The target is a DUF3467 domain-containing protein from a Trueperaceae bacterium.

Target sequence: MADDQGRPNAPQGARPMKLEIDAETAKGRFVNAAIVTHTEDAFFIDFALAYPRQPVRVLGRMIMSPQHAKALLRTLADNVARFEKRVGEIPERPLPNVGQGDTEPSN

Starting minibinder sequence: SNGIDITVRLVKYLNKKGELMAIATVNIDYIDDKGKKQNLAILLAGIRAKDVPEIVEVIIREALKKLSKKILDAIVDQAMEKLNEKLAQ

Computed backbone of the complex, before any changes:
């Protein structure tokens, strides 16, 4: 009756669902790069830390079906839209922050 | 041309220290050694604009390291040309 922690959840009838996240995963990883490629059957999304004159470090590779990748795209877009409604528009060009001047009162 | 199509989007901005930063997207469509159409997409964020070409080249060369040297060098050369155009604007 035990589920494998590394397996995707599948419908199993009345089995209780629980979200488990170990302490290292819960800390999160800062990334500043994403590398996306695909085959016929899978999308690969590599999140990386990239600085000049250092090796590019892939910190996580996520592999999902094309159908799941498309669903993720829609989910992220919806969440960004909700953020913009509540918090304010995310500008495509970040505002200048030299001198800490804030010339825009809201988003 | 020659089965390589590269699109670069570069958004430049100043950080708190007055350094010129960039958000860069590089999309590379290419034809591999087997004649199949392939794609590589790269997003870099919060990096100094002057450092973008070096980091993109490293990513391209590692991600596409199984390509013949001729095709790989052509992809890198075209990517660097497009990035330098966007940086000069």

All structures and binding effects here are computer predictions, not measurements.

## Candidate 1: L14->M

The starting design is the first incumbent, and its L14, in the first strand, has no lasting contact with the target. If it acquires L14->M, which way does predicted binding move? Probably nowhere. Methionine finds no partner either, so one uninvolved hydrophobic side chain replaces another.

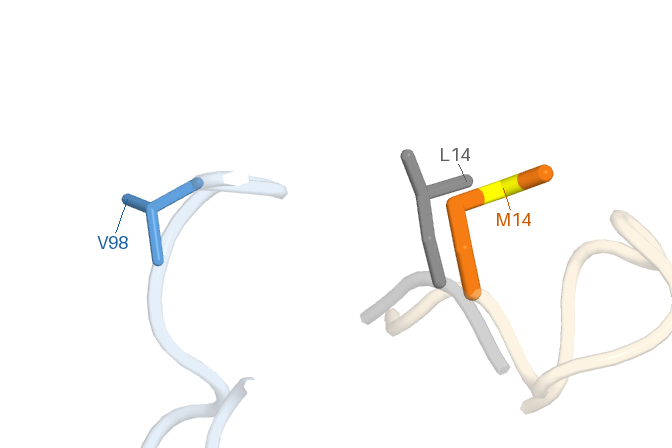
L14->M near target V98, with the old side chain in gray, the new one in orange and target residues in blue. In every panel, a dashed line is a polar contact in that particular model; the description keeps to bonds found in a majority of the models.

## Candidate 2: I42->V

Binder I42, in the third strand, only grazes target A34. Were the binder to carry I42->V, how would it fare? It is predicted to match the incumbent. Valine keeps both the light touch and the branched shape that suits a strand, so the lost carbon seems dispensable.

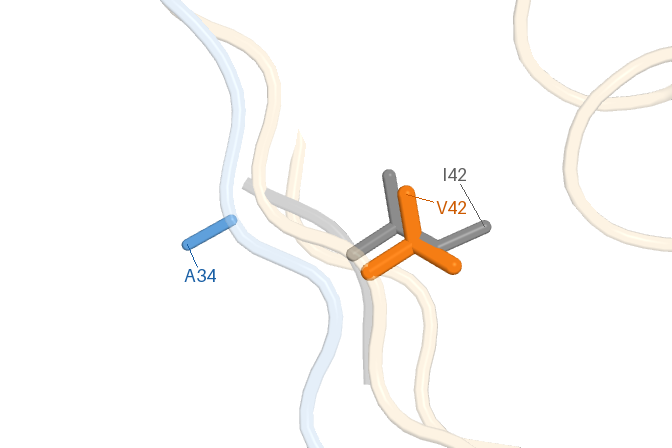
I42->V beside target A34.

## Candidate 3: A45->S/E62->Q

Binder A45, in the third strand, forms a backbone hydrogen bond with target N32, while E62 in the first helix makes no regular contact. Does A45->S/E62->Q improve binding? Yes, in the prediction, and this becomes the incumbent.

S45 keeps the backbone bond, Q62 stays clear of the target, and binder Y13 gains contact with target R93. A small polar residue may suit the neighborhood of an asparagine, but losing a negative charge could also matter, and neither mutation can take sole credit.

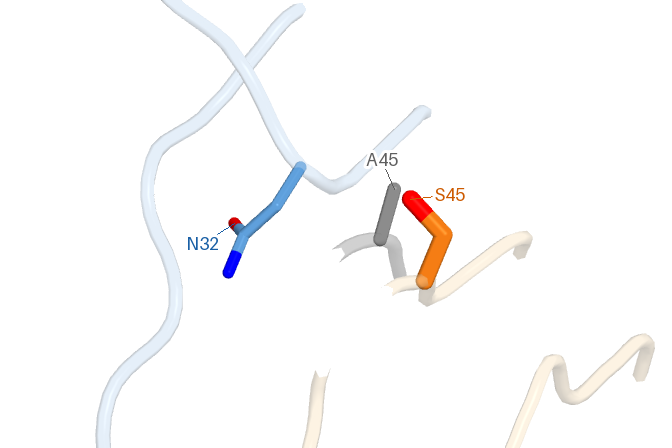
A45->S beside target N32.

## Candidate 4: G46->D

Binder G46, in the third strand, has no stable target partner. Does G46->D leave binding unchanged? Yes, about unchanged as computed. Aspartate reaches target F30 and binder S45 adds a hydrogen bond to N32, while Y13 loses target R93. These small changes may cancel.

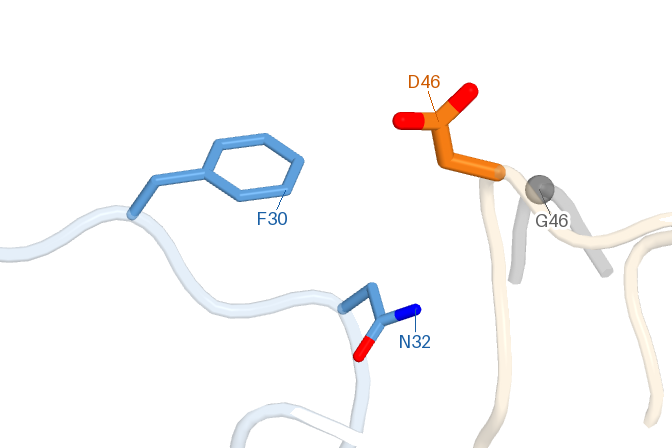
G46->D with target F30 and N32.

## Candidate 5: E54->G

Binder E54, in the first helix, hydrogen-bonds to the backbone of target R53. Suppose the incumbent acquires E54->G: where does binding go? It is expected to stay flat. The bond disappears, as do the contacts of binder V11 and Y13 with target E92 and R93. The glutamate apparently contributes little, perhaps because water competes for its bond.

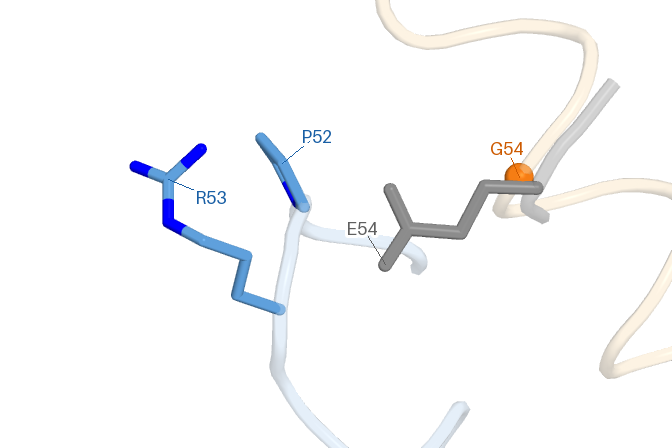
E54->G with target P52 and R53.

## Candidate 6: S45->E

Binder S45 pairs with the backbone of target N32. How would a binder with S45->E compare with the incumbent? It is modelled as roughly equal. Glutamate retains the pairing and adds hydrogen bonding and side-chain contact with N32. Binder R9 gains a salt bridge to target E92, while Y13 loses R93. There seems to be room here for a longer polar residue, but no reward.

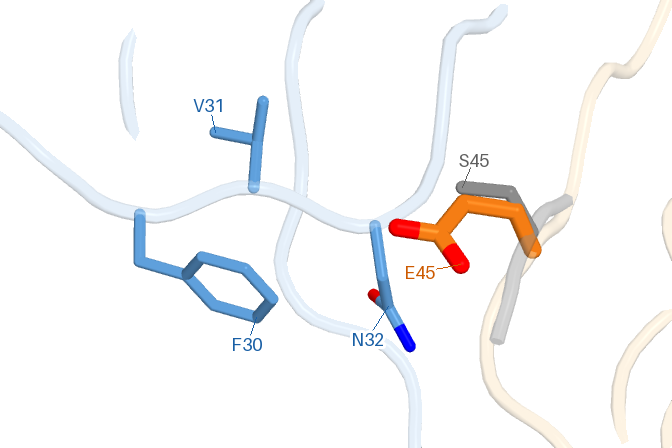
S45->E with target F30, V31 and N32, the old binder laid onto the new pose.

## Candidate 7: A41->L/I55->T

Binder A41, in the third strand, bonds backbone to backbone with target V36, and I55, in the first helix, rests against target A50, Y51 and P52. Does A41->L/I55->T improve binding? No, predicted binding worsens.

The complex cannot be modelled reliably, so there are no new contacts to read. Leucine might crowd the paired strands, or threonine's hydroxyl might sit poorly on a nonpolar patch.

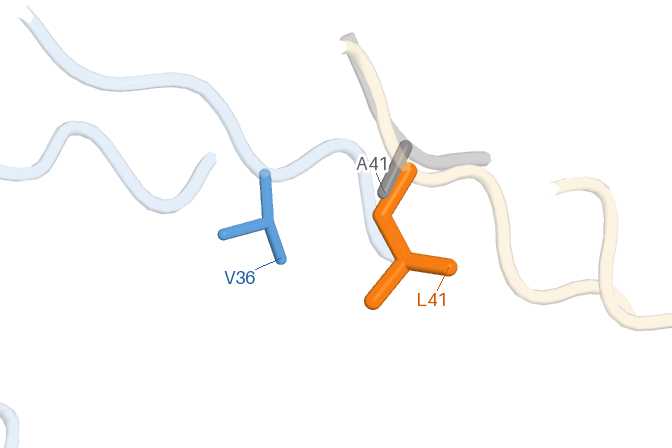
A41->L near target V36.

## Candidate 8: K17->E

Binder K17 lies in a loop and does not engage the target. Does K17->E leave binding unchanged? Yes, by prediction. Glutamate is equally uninvolved, and although binder V11 slips away from target E92, the charge at position 17 appears unimportant.

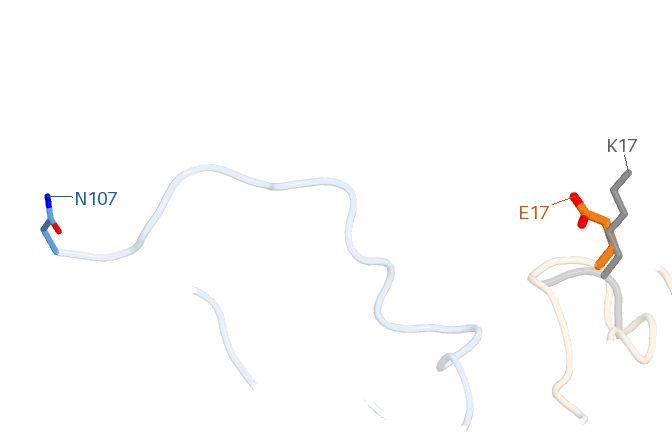
K17->E with target N107.

## Candidate 9: V58->K

Binder V58, in the first helix, just brushes target V56. If the incumbent takes on V58->K, which way does predicted binding go? Upward, and this candidate is the new incumbent.

Lysine hydrogen-bonds to the backbone of target Y51 and Q54, and binder N39 gains a bond to the backbone of target H38. Loops often leave carbonyl oxygens unpaired, and lysine's long, amine-tipped side chain probably reaches these where valine has nothing to donate.

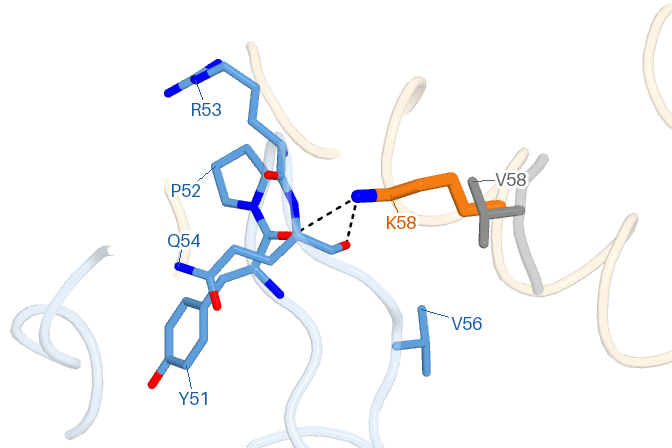
V58->K with target Y51, P52, R53, Q54 and V56.

## Candidate 10: L43->F

Binder L43, in the third strand, meets target A34 through both backbone hydrogen bonding and side-chain contact. Were the binder to carry L43->F, how would it do? Likely on par with the incumbent, the prediction says.

Phenylalanine preserves both interactions. Binder S45 gains a bond to target N32, while N39 loses its bonds to target H38 and L44 parts from target A33. The ring seems to fit without adding anything useful.

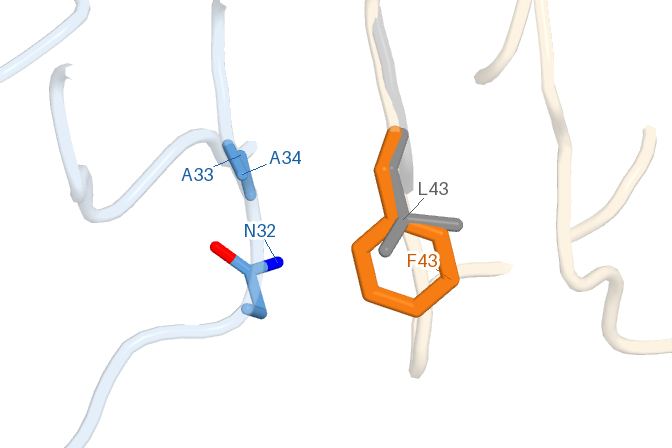
L43->F with target N32, A33 and A34.

## Candidate 11: K12->Q/I47->Y

Binder K12, in the first strand, bonds through its backbone to target R93, and I47, in the third, lightly touches target N32 and A50. Does K12->Q/I47->Y improve binding? No, it is predicted to be far worse.

Q12 keeps its bond, and Y47 both presses against and hydrogen-bonds to N32 and A50. These richer contacts do not explain the loss. Tyrosine may be too bulky for this junction of target strand and loop, though it is not tested alone.

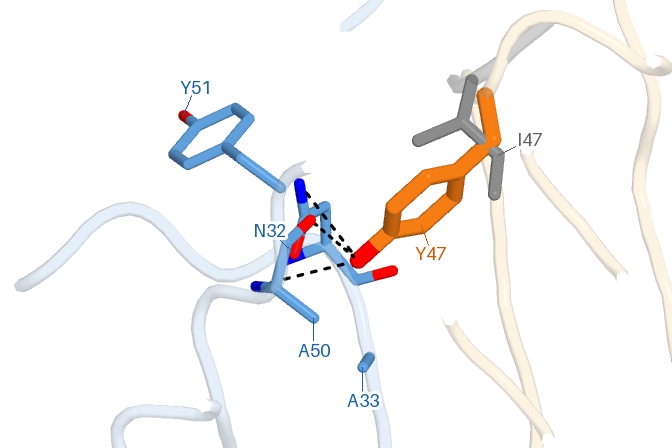
I47->Y with target N32, A33, A50 and Y51.

## Candidate 12: I55->V

Binder I55 lies against target A50, Y51 and P52. Does I55->V leave binding unchanged? No, computed binding goes up, and this candidate takes over as incumbent.

Valine keeps the same partners. Binder I59 now reaches target A50 and S45 adds a bond to N32, although N39 lets go of target H38. A smaller side chain that is still nonpolar, unlike the earlier threonine, may let the helix settle more snugly against the loop.

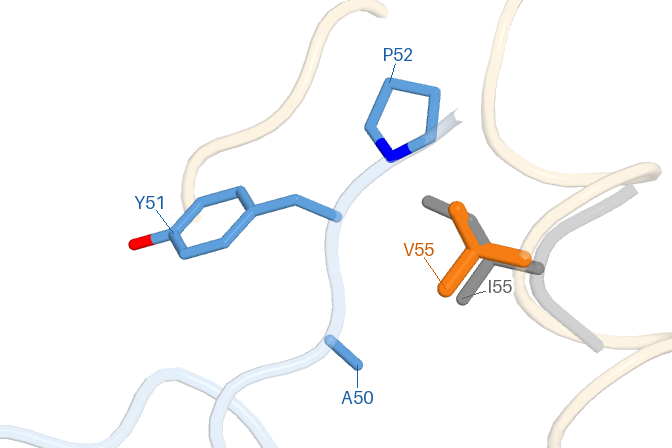
I55->V with target A50, Y51 and P52.

## Candidate 13: K58->V

Binder K58 hydrogen-bonds to the backbone of target Y51 and Q54. If the incumbent acquires K58->V, in which direction does binding move? Sharply downward, as modelled.

Valine leans on target V56 and binder E54 forms a salt bridge with target R53, but lysine's bonds are gone. Together with candidate 9, this suggests that bonding to the loop backbone is worth much more here than a small hydrophobic contact.

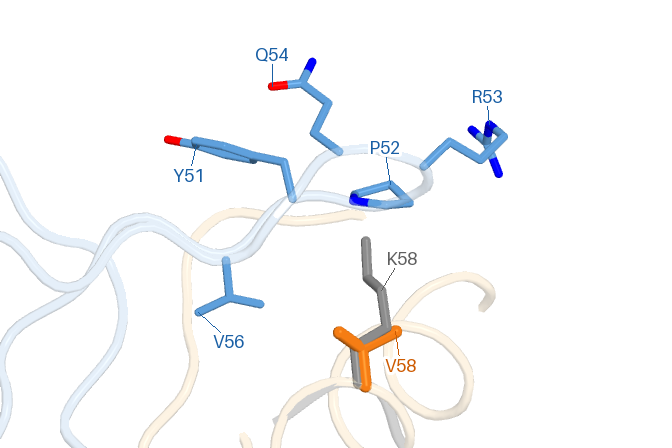
K58->V with target Y51, P52, R53, Q54 and V56.

## Candidate 14: K12->D/Y13->I

In the binder's first strand, the K12 backbone bonds to target R93 and Y13 rests on target P94. How would K12->D/Y13->I fare against the incumbent? Its predicted binding is about the same.

The binder repositions: D12 pairs with the R93 backbone, I13 skims target P91 and E92, and binder R48 moves away from the like charge of target R53. This target loop seems to accept more than one arrangement.

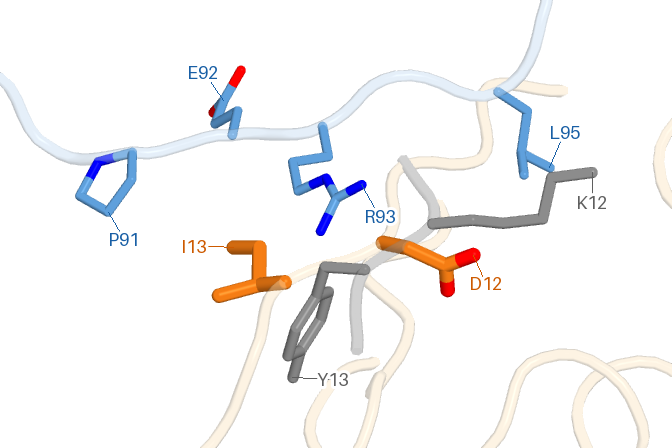
K12->D/Y13->I with target P91, E92, R93 and L95, the old binder laid onto the new pose.

## Candidate 15: Q78->K

Binder Q78, in the second helix, makes no lasting target contact. Does Q78->K improve binding? No, it is computed as roughly neutral. Lysine is probably too remote to matter, and a new contact between binder I23 and target P94 brings no clear benefit.

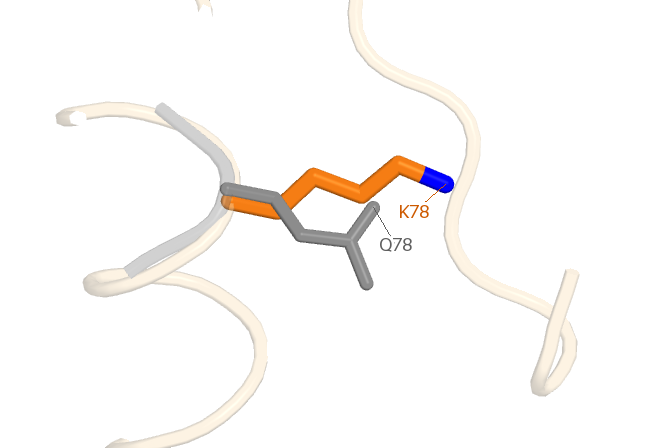
Q78->K, with no target residue close enough to draw.

## Candidate 16: K16->M

Binder K16 sits in a loop without a regular target partner. Does K16->M leave binding unchanged? Yes, that is the prediction. M16 pairs with the backbone of target P96 and touches N97, but this stretch near the target's end may be too mobile to give useful grip.

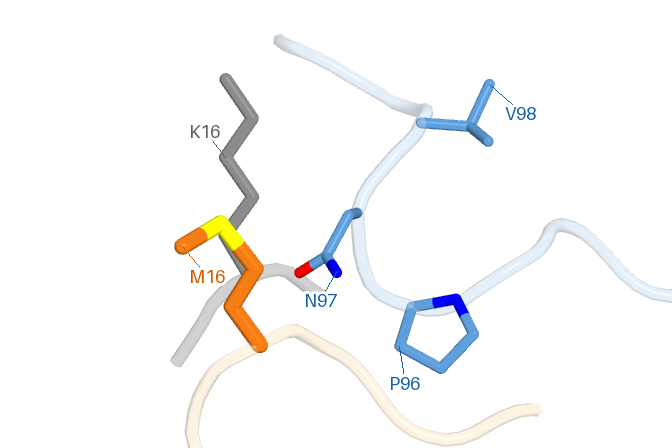
K16->M with target P96, N97 and V98.

## Candidate 17: N15->L/S45->L

Binder N15, in the first strand, stays off the target, while S45 hydrogen-bonds with target N32. Give the incumbent N15->L/S45->L, and which way does binding move? It is predicted to fall steeply.

L15 remains unengaged, and L45 keeps the backbone pairing and sits against N32, losing serine's additional bond. The binder shifts, its N39 trading a bond to target T37 for contact with H38, and its I47 leaving target Y51. Since glutamate is tolerated at 45, bulk without polarity may be the trouble, although L15 could share the blame.

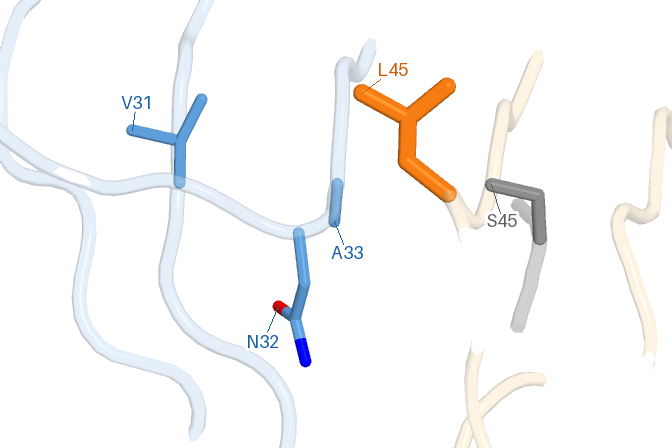
S45->L with target V31, N32 and A33.

## Candidate 18: S45->E/K58->V

Binder S45 bonds with target N32, and K58 with the backbone of target Y51 and Q54. Were the binder to carry S45->E/K58->V, how would it compare? It is predicted to do worse than the incumbent.

E45 keeps the bonds to N32 and lies against it, while V58 trades lysine's bonds for contact with target V56. The salt bridge from binder E54 to target R53 returns, and binder I59 loses target A50. Given each mutation's earlier result alone, the missing lysine is the likelier cause.

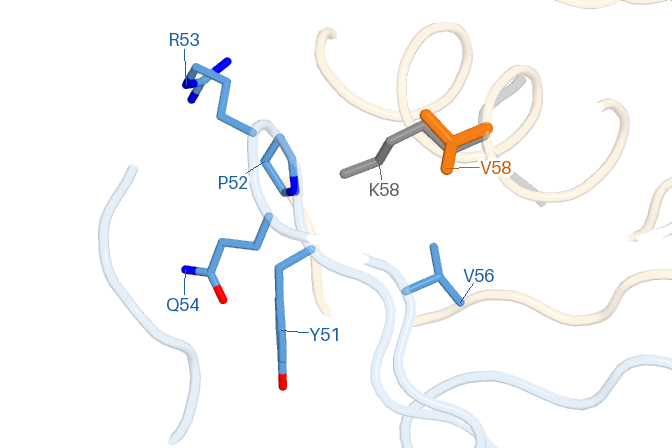
K58->V with target Y51, P52, R53, Q54 and V56.

## Candidate 19: V76->I

Binder V76, in the second helix, does not hold on to the target. Does V76->I improve binding? No, the expected effect is about neutral. Isoleucine also stays away, and a new contact between binder K16 and target N97 seems to count for little.

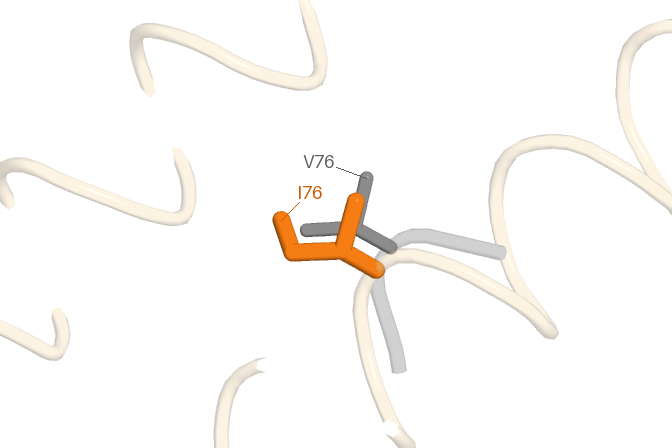
V76->I, with no target residue near enough to draw.

## What the target wants

The best design is candidate 12, carrying A45->S/I55->V/V58->K/E62->Q. It is predicted to bind far better than the starting design, with a confidently modelled interface.

Final sequence: SNGIDITVRLVKYLNKKGELMAIATVNIDYIDDKGKKQNLAILLSGIRAKDVPEVVEKIIRQALKKLSKKILDAIVDQAMEKLNEKLAQ

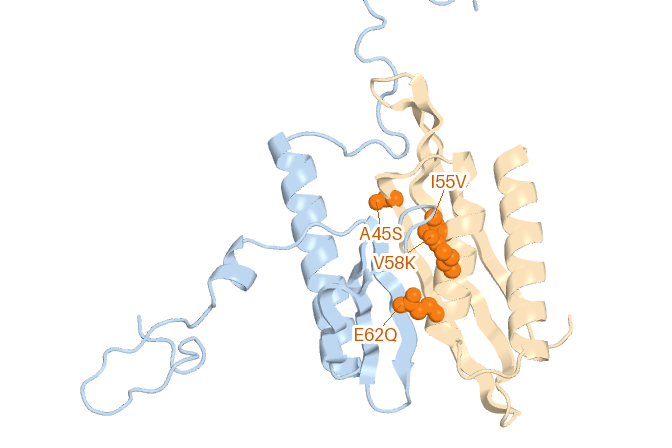
The final complex, with the target pale blue, the binder pale orange and side chains that differ from the start as orange spheres.

The predictions favor a binder strand running along the target's, with the backbones of binder N39, A41, L43 and S45 bonding to target T37, V36, A34 and N32. Position 43 accepts leucine or phenylalanine, and 45 accepts serine or glutamate.

They also favor a helix fitted to the target loop from A50 to V56. The clearest preference is lysine at binder 58, bonding to the backbone of Y51 and Q54. Beside it, small nonpolar V55 covers target A50, Y51 and P52, and hydrophobic I59 meets target I35, A50 and V56. The binder's first strand, against target E92 to P94, appears more forgiving, and extra contacts beyond there bring no predicted gain.

The predictions argue most firmly against valine at binder 58. Leucine at 41 or 45, tyrosine at 47 and threonine at 55 also deserve caution, though each loses only alongside another mutation.